The target is a RidA family protein from Pseudomonadota.

Target sequence: MSVSMPIERLGTGPRMSQVNVFGGETVYLAGQIAKAKAGASIREQTEEILANVDAHLASVGSSRERILQATILLADMKDFDEMNSVWDVWVPQGSTPARACYEAKLNRPALGVEVIIVAAR

Starting nanobody sequence: QVKLEESGGGLVQAGRSLRLSCAASEHFDKIYIMGWFRQAPGKERESVAVINIKGGRTSYADSVKGRFTISRDNAKKTLYLQMNSLKPEDTAVYYCAASELNRGFGISWGQGTQVTVSS

Here is the predicted structure of the unmutated complex.
């Protein structure tokens, strides 16, 4: 009766995979940060991050409407409203994820936002 | 980082077809996702079609399923979007996008190519 559920991995490197899909159903994204817009405004970083989320979810047959949980890390909570000005336009009404947002020291000074996503397929 | 150059856009009558191309230079072997996004005037950019490079899985927006086909030619380092049965609502700037393994969090965009579908 017990079956070991498969794990599909996308973008696998020596330290991490960019996407893991458990049991064909649950999608885990690597932490999303801005690269091209690192050091730019919180608005621009958030826009890049959310475009990356869209691309990674679509790559495995998911979408922003399928997000179960979103964790948003801010380097400084003063940026809460600016980040939300992008998020609130992007997030689908009626299908918003369980969301947490809190302050954390990110791994480089240029980063102001990191987003952690778990989604259904 | 990878550089992307779109081509193949233009003005086309409804019901006709277009094929978009996206040539990728540098770092092609590190790309693990490629896709097409589009942005109509006054609207946000939306995903149209995405292909993961490992396994070749494709995913499409509901509005284009059955009409659009994404494909790639690894030898030519080129991504394609075959757009059949075009409708006026397909009018948008179409962008090629890619995610690279070494830049795992970043997305690279092309400059975009205009597609205009007239009645």
């Amino acid at each position: 009766m017990s079956v070991s559920m498969p794990i599909e991995r996308l973008g696998t490197g020596p330290r991490m995979s960019q996407v893991n899909v458990f049991g064909g159903e649950t999608v885990y994204l690597a932490g999303q940060i801005a690269k091209a817009k690192a050091g730019a405004s919180i608005r621009e970083q958030t826009e890049e991050i959310l475009a990356n989320v869209d691309a990674h979810l679509a790559s495995v047959g998911s979408s922003r409407e399928r997000i179960l949980q979103a964790t948003i890390l801010l380097a400084d909570m003063k940026d809460f409203d600016e980040m939300n000005s992008v998020w609130d336009v992007w997030v689908p009404q009626g299908s918003t994820p369980a969301r947490a947002c809190y302050e954390a020291k990110l791994n480089r000074p240029a980063l102001g936002v990191e987003v952690i996503i778990v989604a259904a397929r | 980082q990878v550089k992307l150059e779109e081509s193949g856009g233009g003005l086309v009558q409804a019901g006709r077809s277009l094929r978009l191309s996206c040539a990728a230079s540098e770092h092609f072997d590190k790309i693990y996702i490629m896709g097409w996004f589009r942005q109509a005037p006054g609207k946000e950019r939306e995903s149209v079609a995405v292909i993961n490079i490992k396994g070749g899985r494709t995913s499409y927006a509901d509005s284009v399923k059955g009409r659009f086909t994404i494909s790639r030619d690894n030898a030519k380092k080129t991504l394609y979007l075959q757009m059949n049965s075009l409708k006026p609502e397909d009018t948008a700037v179409y962008y090629c996008a890619a995610s690279e393994l070494n830049r795992g969090f970043g997305i690279s965009w092309g400059q975009g190519t205009q597609v205009t579908v007239s009645s």

All structures and binding effects described here are computed predictions that only experiments could confirm.

What does S59P, in the binder's CDR2, do to the starting design? It brings a predicted loss. The serine rests against target A58 and hydrogen-bonds to its backbone, while the proline variant cannot be placed reliably. Proline has no hydroxyl and restricts the backbone, either of which could be responsible.

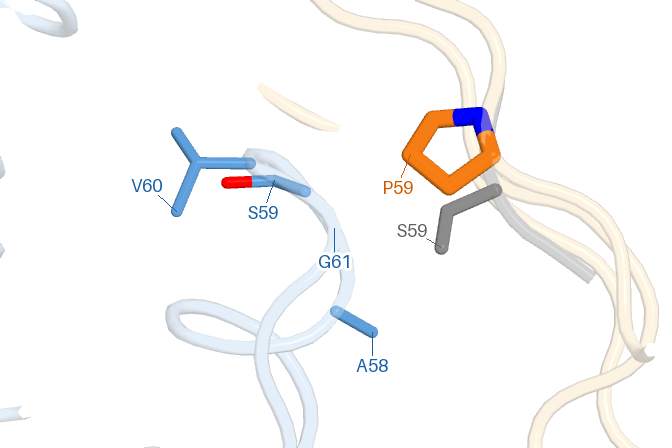
Binder replacement S59P, with the old side chain in gray, the new one in orange and target A58, S59, V60 and G61 in blue. Throughout, dashed lines are the polar contacts of just the one model drawn; the text goes by what most predictions agree on, which may be fewer bonds.

How does Y32F+V50D+K54L+G104R, spanning all three binder loops, fare? It is expected to reduce affinity. Binder Y32 lies against target L10, G11, Q18 and H56, hydrogen-bonding to H56, and binder V50 meets target A58 and S59. The other two positions only graze the target. The variant's binding mode is uncertain, and although a lost hydroxyl or buried charge might hurt, neither is tested separately.

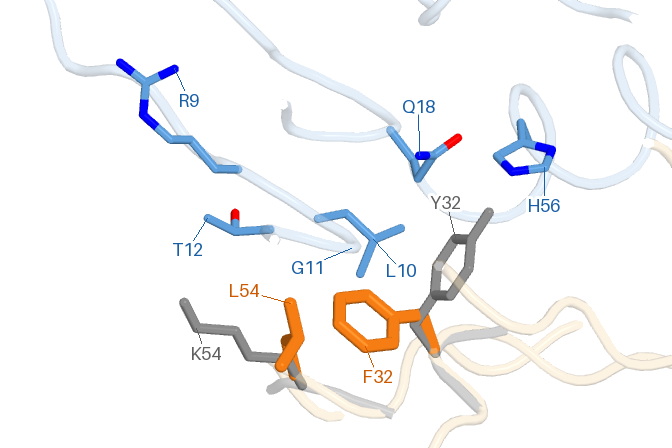
Y32F+K54L near target R9, L10, Q18 and H56, with the variant overlaid on the earlier pose.

What about Y32H alone, in CDR1? The result is a predicted loss, with no dependable model of the complex. Histidine keeps a ring and can form hydrogen bonds, but it may be too short to span the target patch from L10 to H56 as tyrosine does.

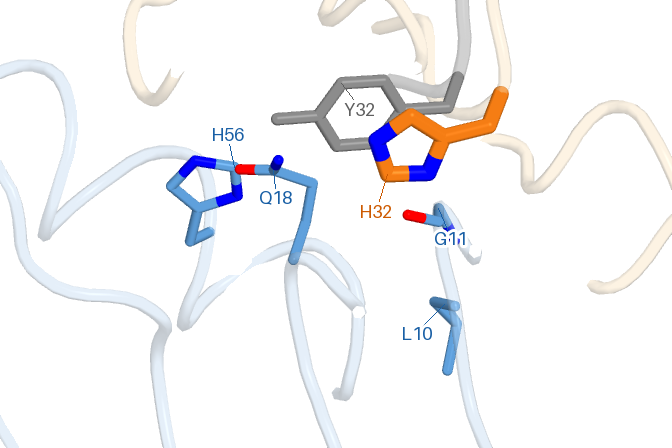
Y32H beside target L10, G11, Q18 and H56.

What happens with Y32N+G106R, in CDR1 and CDR3? Affinity is expected to fall, and the new contacts are unresolved. Asparagine lacks the ring that covers target L10 and G11, while arginine adds bulk and charge where glycine skims target K35, E48 and N52. Either replacement could contribute.

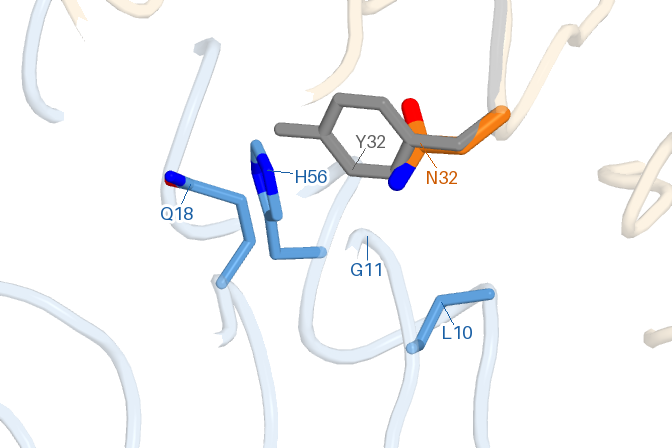
Y32N superimposed on the earlier pose, among target L10, G11, Q18 and H56.

How does I107L in CDR3 compare with the starting design? It gives a predicted gain and becomes the working design. Like isoleucine, leucine touches target N52 and hydrogen-bonds to it through the binder backbone, but it also reaches target A55. Moving the side chain's branch outward probably improves the nonpolar fit against this helix.

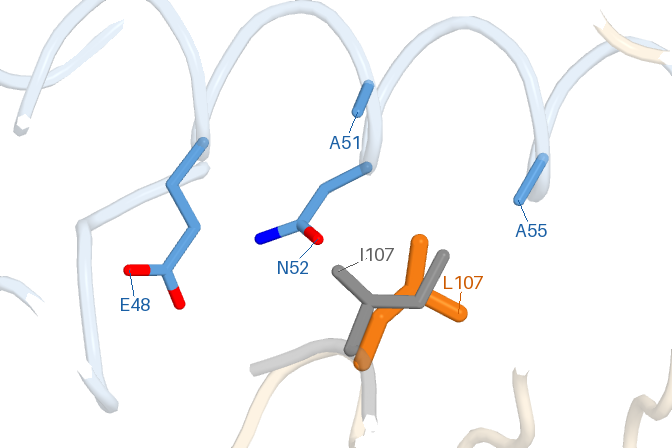
I107L alongside target E48, A51, N52 and A55.

What follows from adding I33Y+N52Q+S99H+L101Y across the three loops? A large predicted loss follows. In the working design, binder I33 sits against target L10, H56 and S59, and binder N52 hydrogen-bonds to the backbone of target S59. Binder S99 brushes target H56, and binder L101 meets target G11. Every replacement is bigger, so crowding is plausible, but no trustworthy structure emerges to show it.

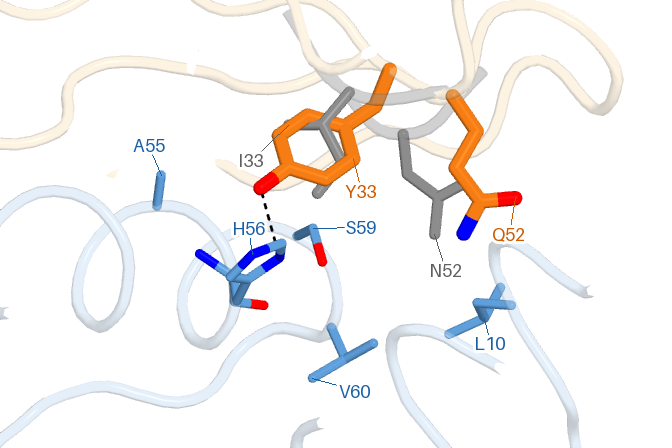
I33Y+N52Q facing target L10, A55, H56, S59 and V60.

What is the effect of F105Y+G106T in CDR3? The pair is expected to enhance affinity greatly and is carried forward. Tyrosine settles against target K35, which phenylalanine only grazes in the preceding working design. Threonine contacts target A36 and hydrogen-bonds to target E48, so a small hydroxyl side chain appears to suit this acidic spot. A backbone hydrogen bond to target N52 also shifts from binder L107 to G104. The credit cannot be divided between the replacements.

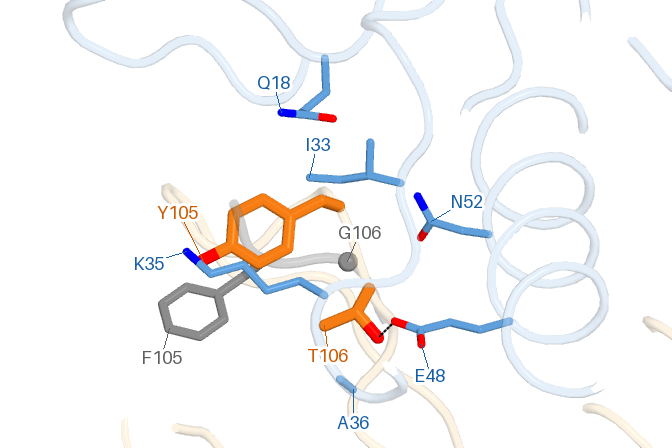
F105Y+G106T with target K35, A36, E48 and N52.

How does the working design respond to I33Q in CDR1? It suffers a large predicted loss. Isoleucine nestles among target L10, H56 and S59, whereas the variant finds no convincing placement. A polar amide is probably a poor substitute for a compact hydrocarbon here.

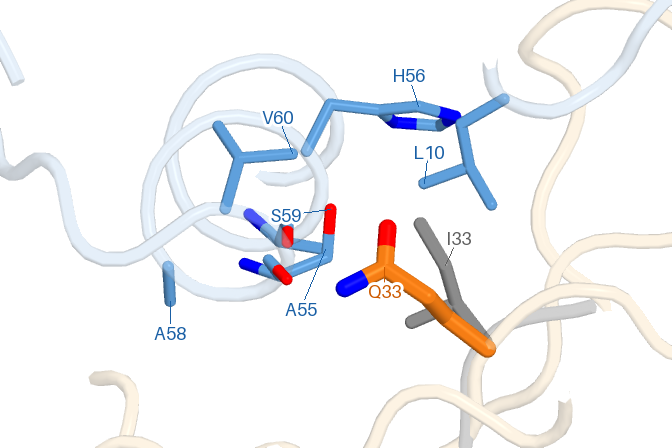
I33Q laid over the earlier pose, near target L10, A55, H56 and S59.

What does S59L+S99N+G104H+L107M do in CDR2 and CDR3? It is expected to reduce affinity sharply. Binder S59 gives up the hydroxyl that bonds to target A58, and binder L107 is exchanged where it fits against target A51, N52 and A55. Binder G104, whose backbone bonds to target N52, acquires a side chain, while binder S99 has little contact to lose. With the variant's geometry uncertain, the cause stays open.

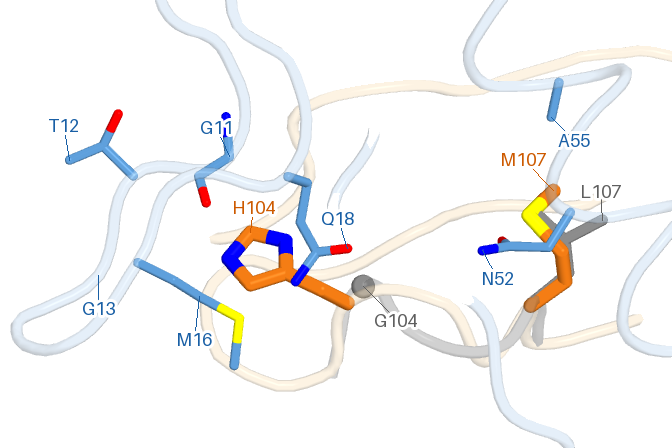
G104H+L107M overlaid on the earlier pose, with target G11, Q18, N52 and A55.

Where does Y32R+Y105G, in CDR1 and CDR3, lead? It leads to a large predicted loss. Binder Y32 covers the target patch around L10 and H56, and binder Y105 leans on target K35. Removing both rings may strip away useful packing, although the resulting complex is too uncertain to inspect.

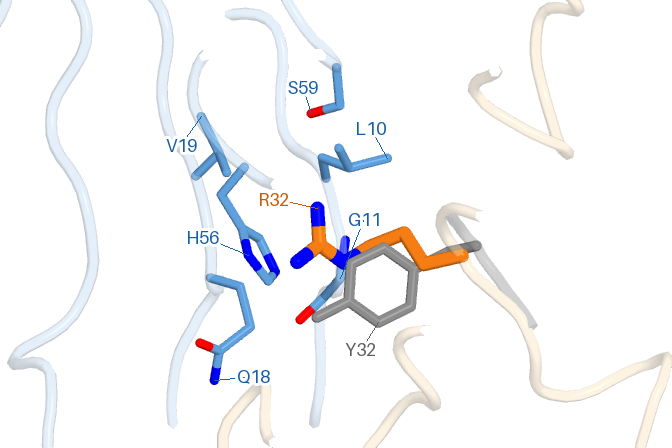
Y32R placed on the earlier pose, beside target L10, G11, Q18 and H56.

How does I33L+T58E+S99M+L101A, involving all three loops, turn out? This variant yields a predicted gain and becomes the working design. Binder M99 lies against target N52 and H56, which serine hardly reaches, and binder L33 meets target A55 in place of isoleucine's partners. Binder A101 gives up leucine's contact with target G11, and binder position 58 has no steady partner before or after.

Elsewhere, binder Y32 lets go of target Q18 and H56, binder Y105 picks up target G11 and Q18, and the binder's framework E44 reaches target V89. Methionine may help by filling space beside the helix, but its effect is not isolated.

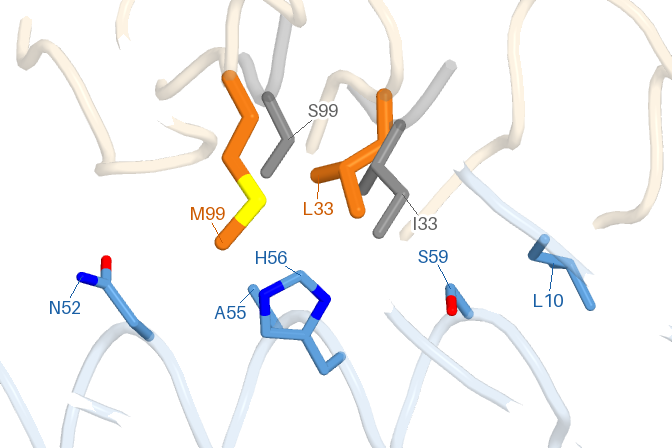
I33L+S99M against target L10, N52, A55, H56 and S59.

What comes of V50Y in CDR2? It is expected to reduce affinity substantially. Valine contacts target A58 and S59, whereas tyrosine contacts target A55 and A58. Binder L33 gains target S59, but the binder's framework F37 loses target A55. The bulky ring may be displacing a neighbor from the helix.

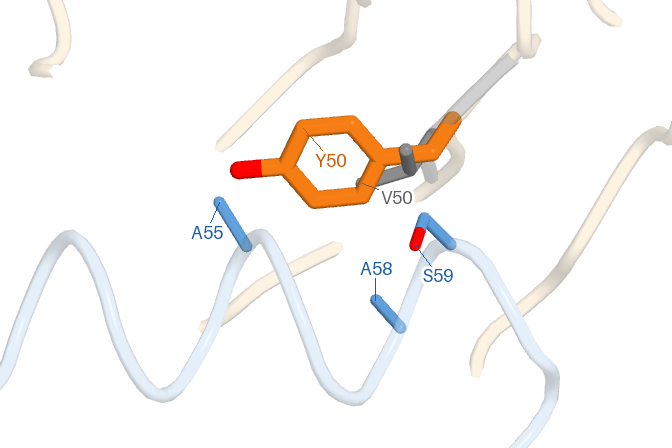
V50Y next to target A55, A58 and S59.

And Y32F+L33Y, side by side in CDR1? The predicted loss is large, and no clear binding arrangement emerges. Beforehand, binder Y32 touches target L10 and G11, and binder L33 touches target A55. Both variants with tyrosine at binder position 33 fare badly, which suggests limited room, though each carries other replacements.

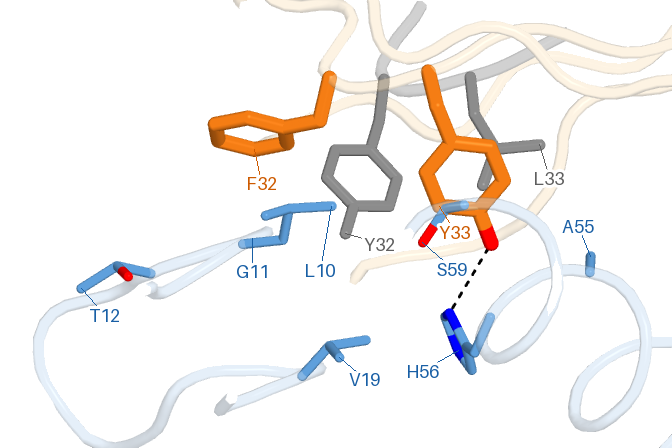
Y32F+L33Y amid target L10, G11, A55 and H56.

What does T106P change in CDR3? It produces a large predicted loss. In the working design, threonine rests on target K35 and hydrogen-bonds to target E48 and N52. Proline has neither a hydroxyl nor a backbone NH and may bend the loop, which could explain why the variant cannot be positioned with confidence.

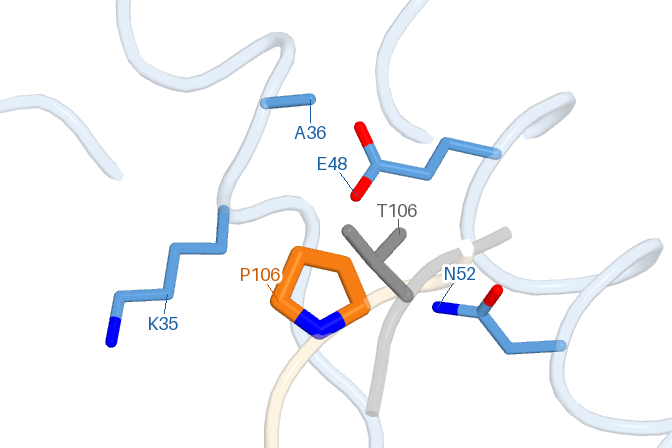
T106P near target K35, A36, E48 and N52.

How does Y32S+Y105N, in CDR1 and CDR3, perform? Affinity is expected to drop steeply. Both binder tyrosines contact target G11, with Y32 also on target L10 and Y105 on target Q18. Small polar side chains probably cannot cover that surface, though their own contacts remain unknown.

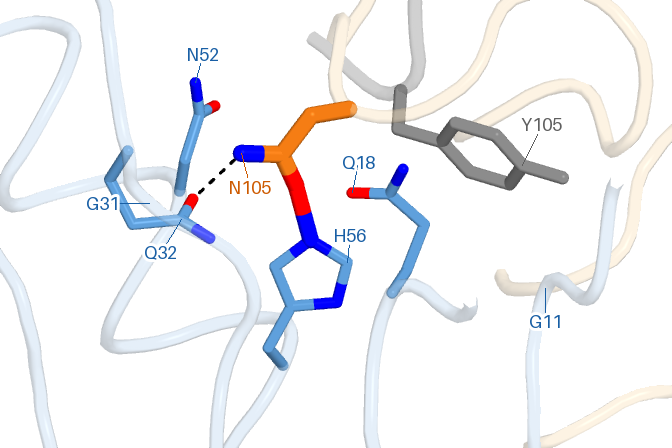
Y105N with target G11, Q18, N52 and H56.

What results from M99R+T106G in CDR3? This is a large predicted loss, without a reliable bound structure. Arginine brings charge where methionine fits against target N52 and H56, and glycine removes the hydroxyl near target E48 and N52. Either change, or both, may be responsible.

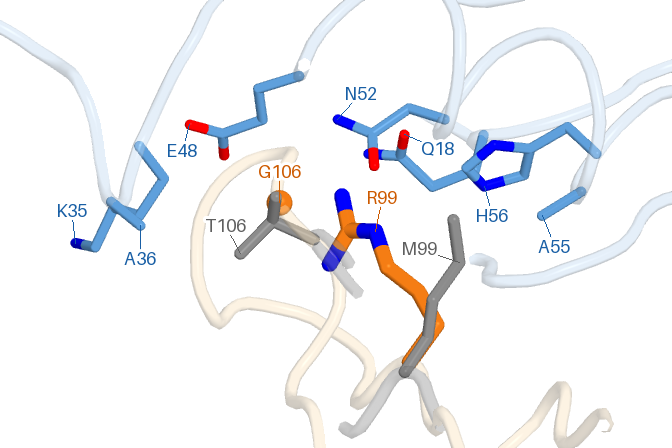
M99R+T106G beside target K35, E48, N52 and H56.

The best design overall carries I33L+T58E+S99M+L101A+F105Y+G106T+I107L. It shows a large predicted gain over the start, and its interface is modelled with confidence.

Final sequence: QVKLEESGGGLVQAGRSLRLSCAASEHFDKIYLMGWFRQAPGKERESVAVINIKGGRESYADSVKGRFTISRDNAKKTLYLQMNSLKPEDTAVYYCAAMEANRGYTLSWGQGTQVTVSS

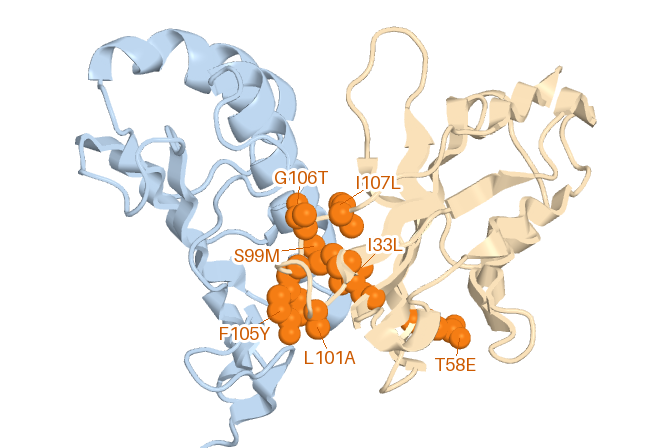
The whole final complex, with the target in pale blue, the binder in pale orange and side chains that differ from the start as orange spheres.

Against this target, the predictions favor aliphatic side chains along the helical face from A51 to S59, supplied by binder L33, V50, M99 and L107 beside the framework ring of F37. They favor tyrosines at binder positions 32 and 105 to cover target L10, G11 and Q18. Small polar residues supply hydrogen bonds: binder T106 to target E48 and N52, and binder N52 and S59 to the backbones of target S59 and A58, respectively. Of the retained replacements, only I107L is tested alone.

The clearest things to avoid in the binder are proline at 59 or 106, histidine at 32, glutamine at 33 and tyrosine at 50, each a predicted loss by itself. Combined variants also argue, less directly, against tyrosine at 33, arginine at 99 and removing the rings at 32 and 105 together.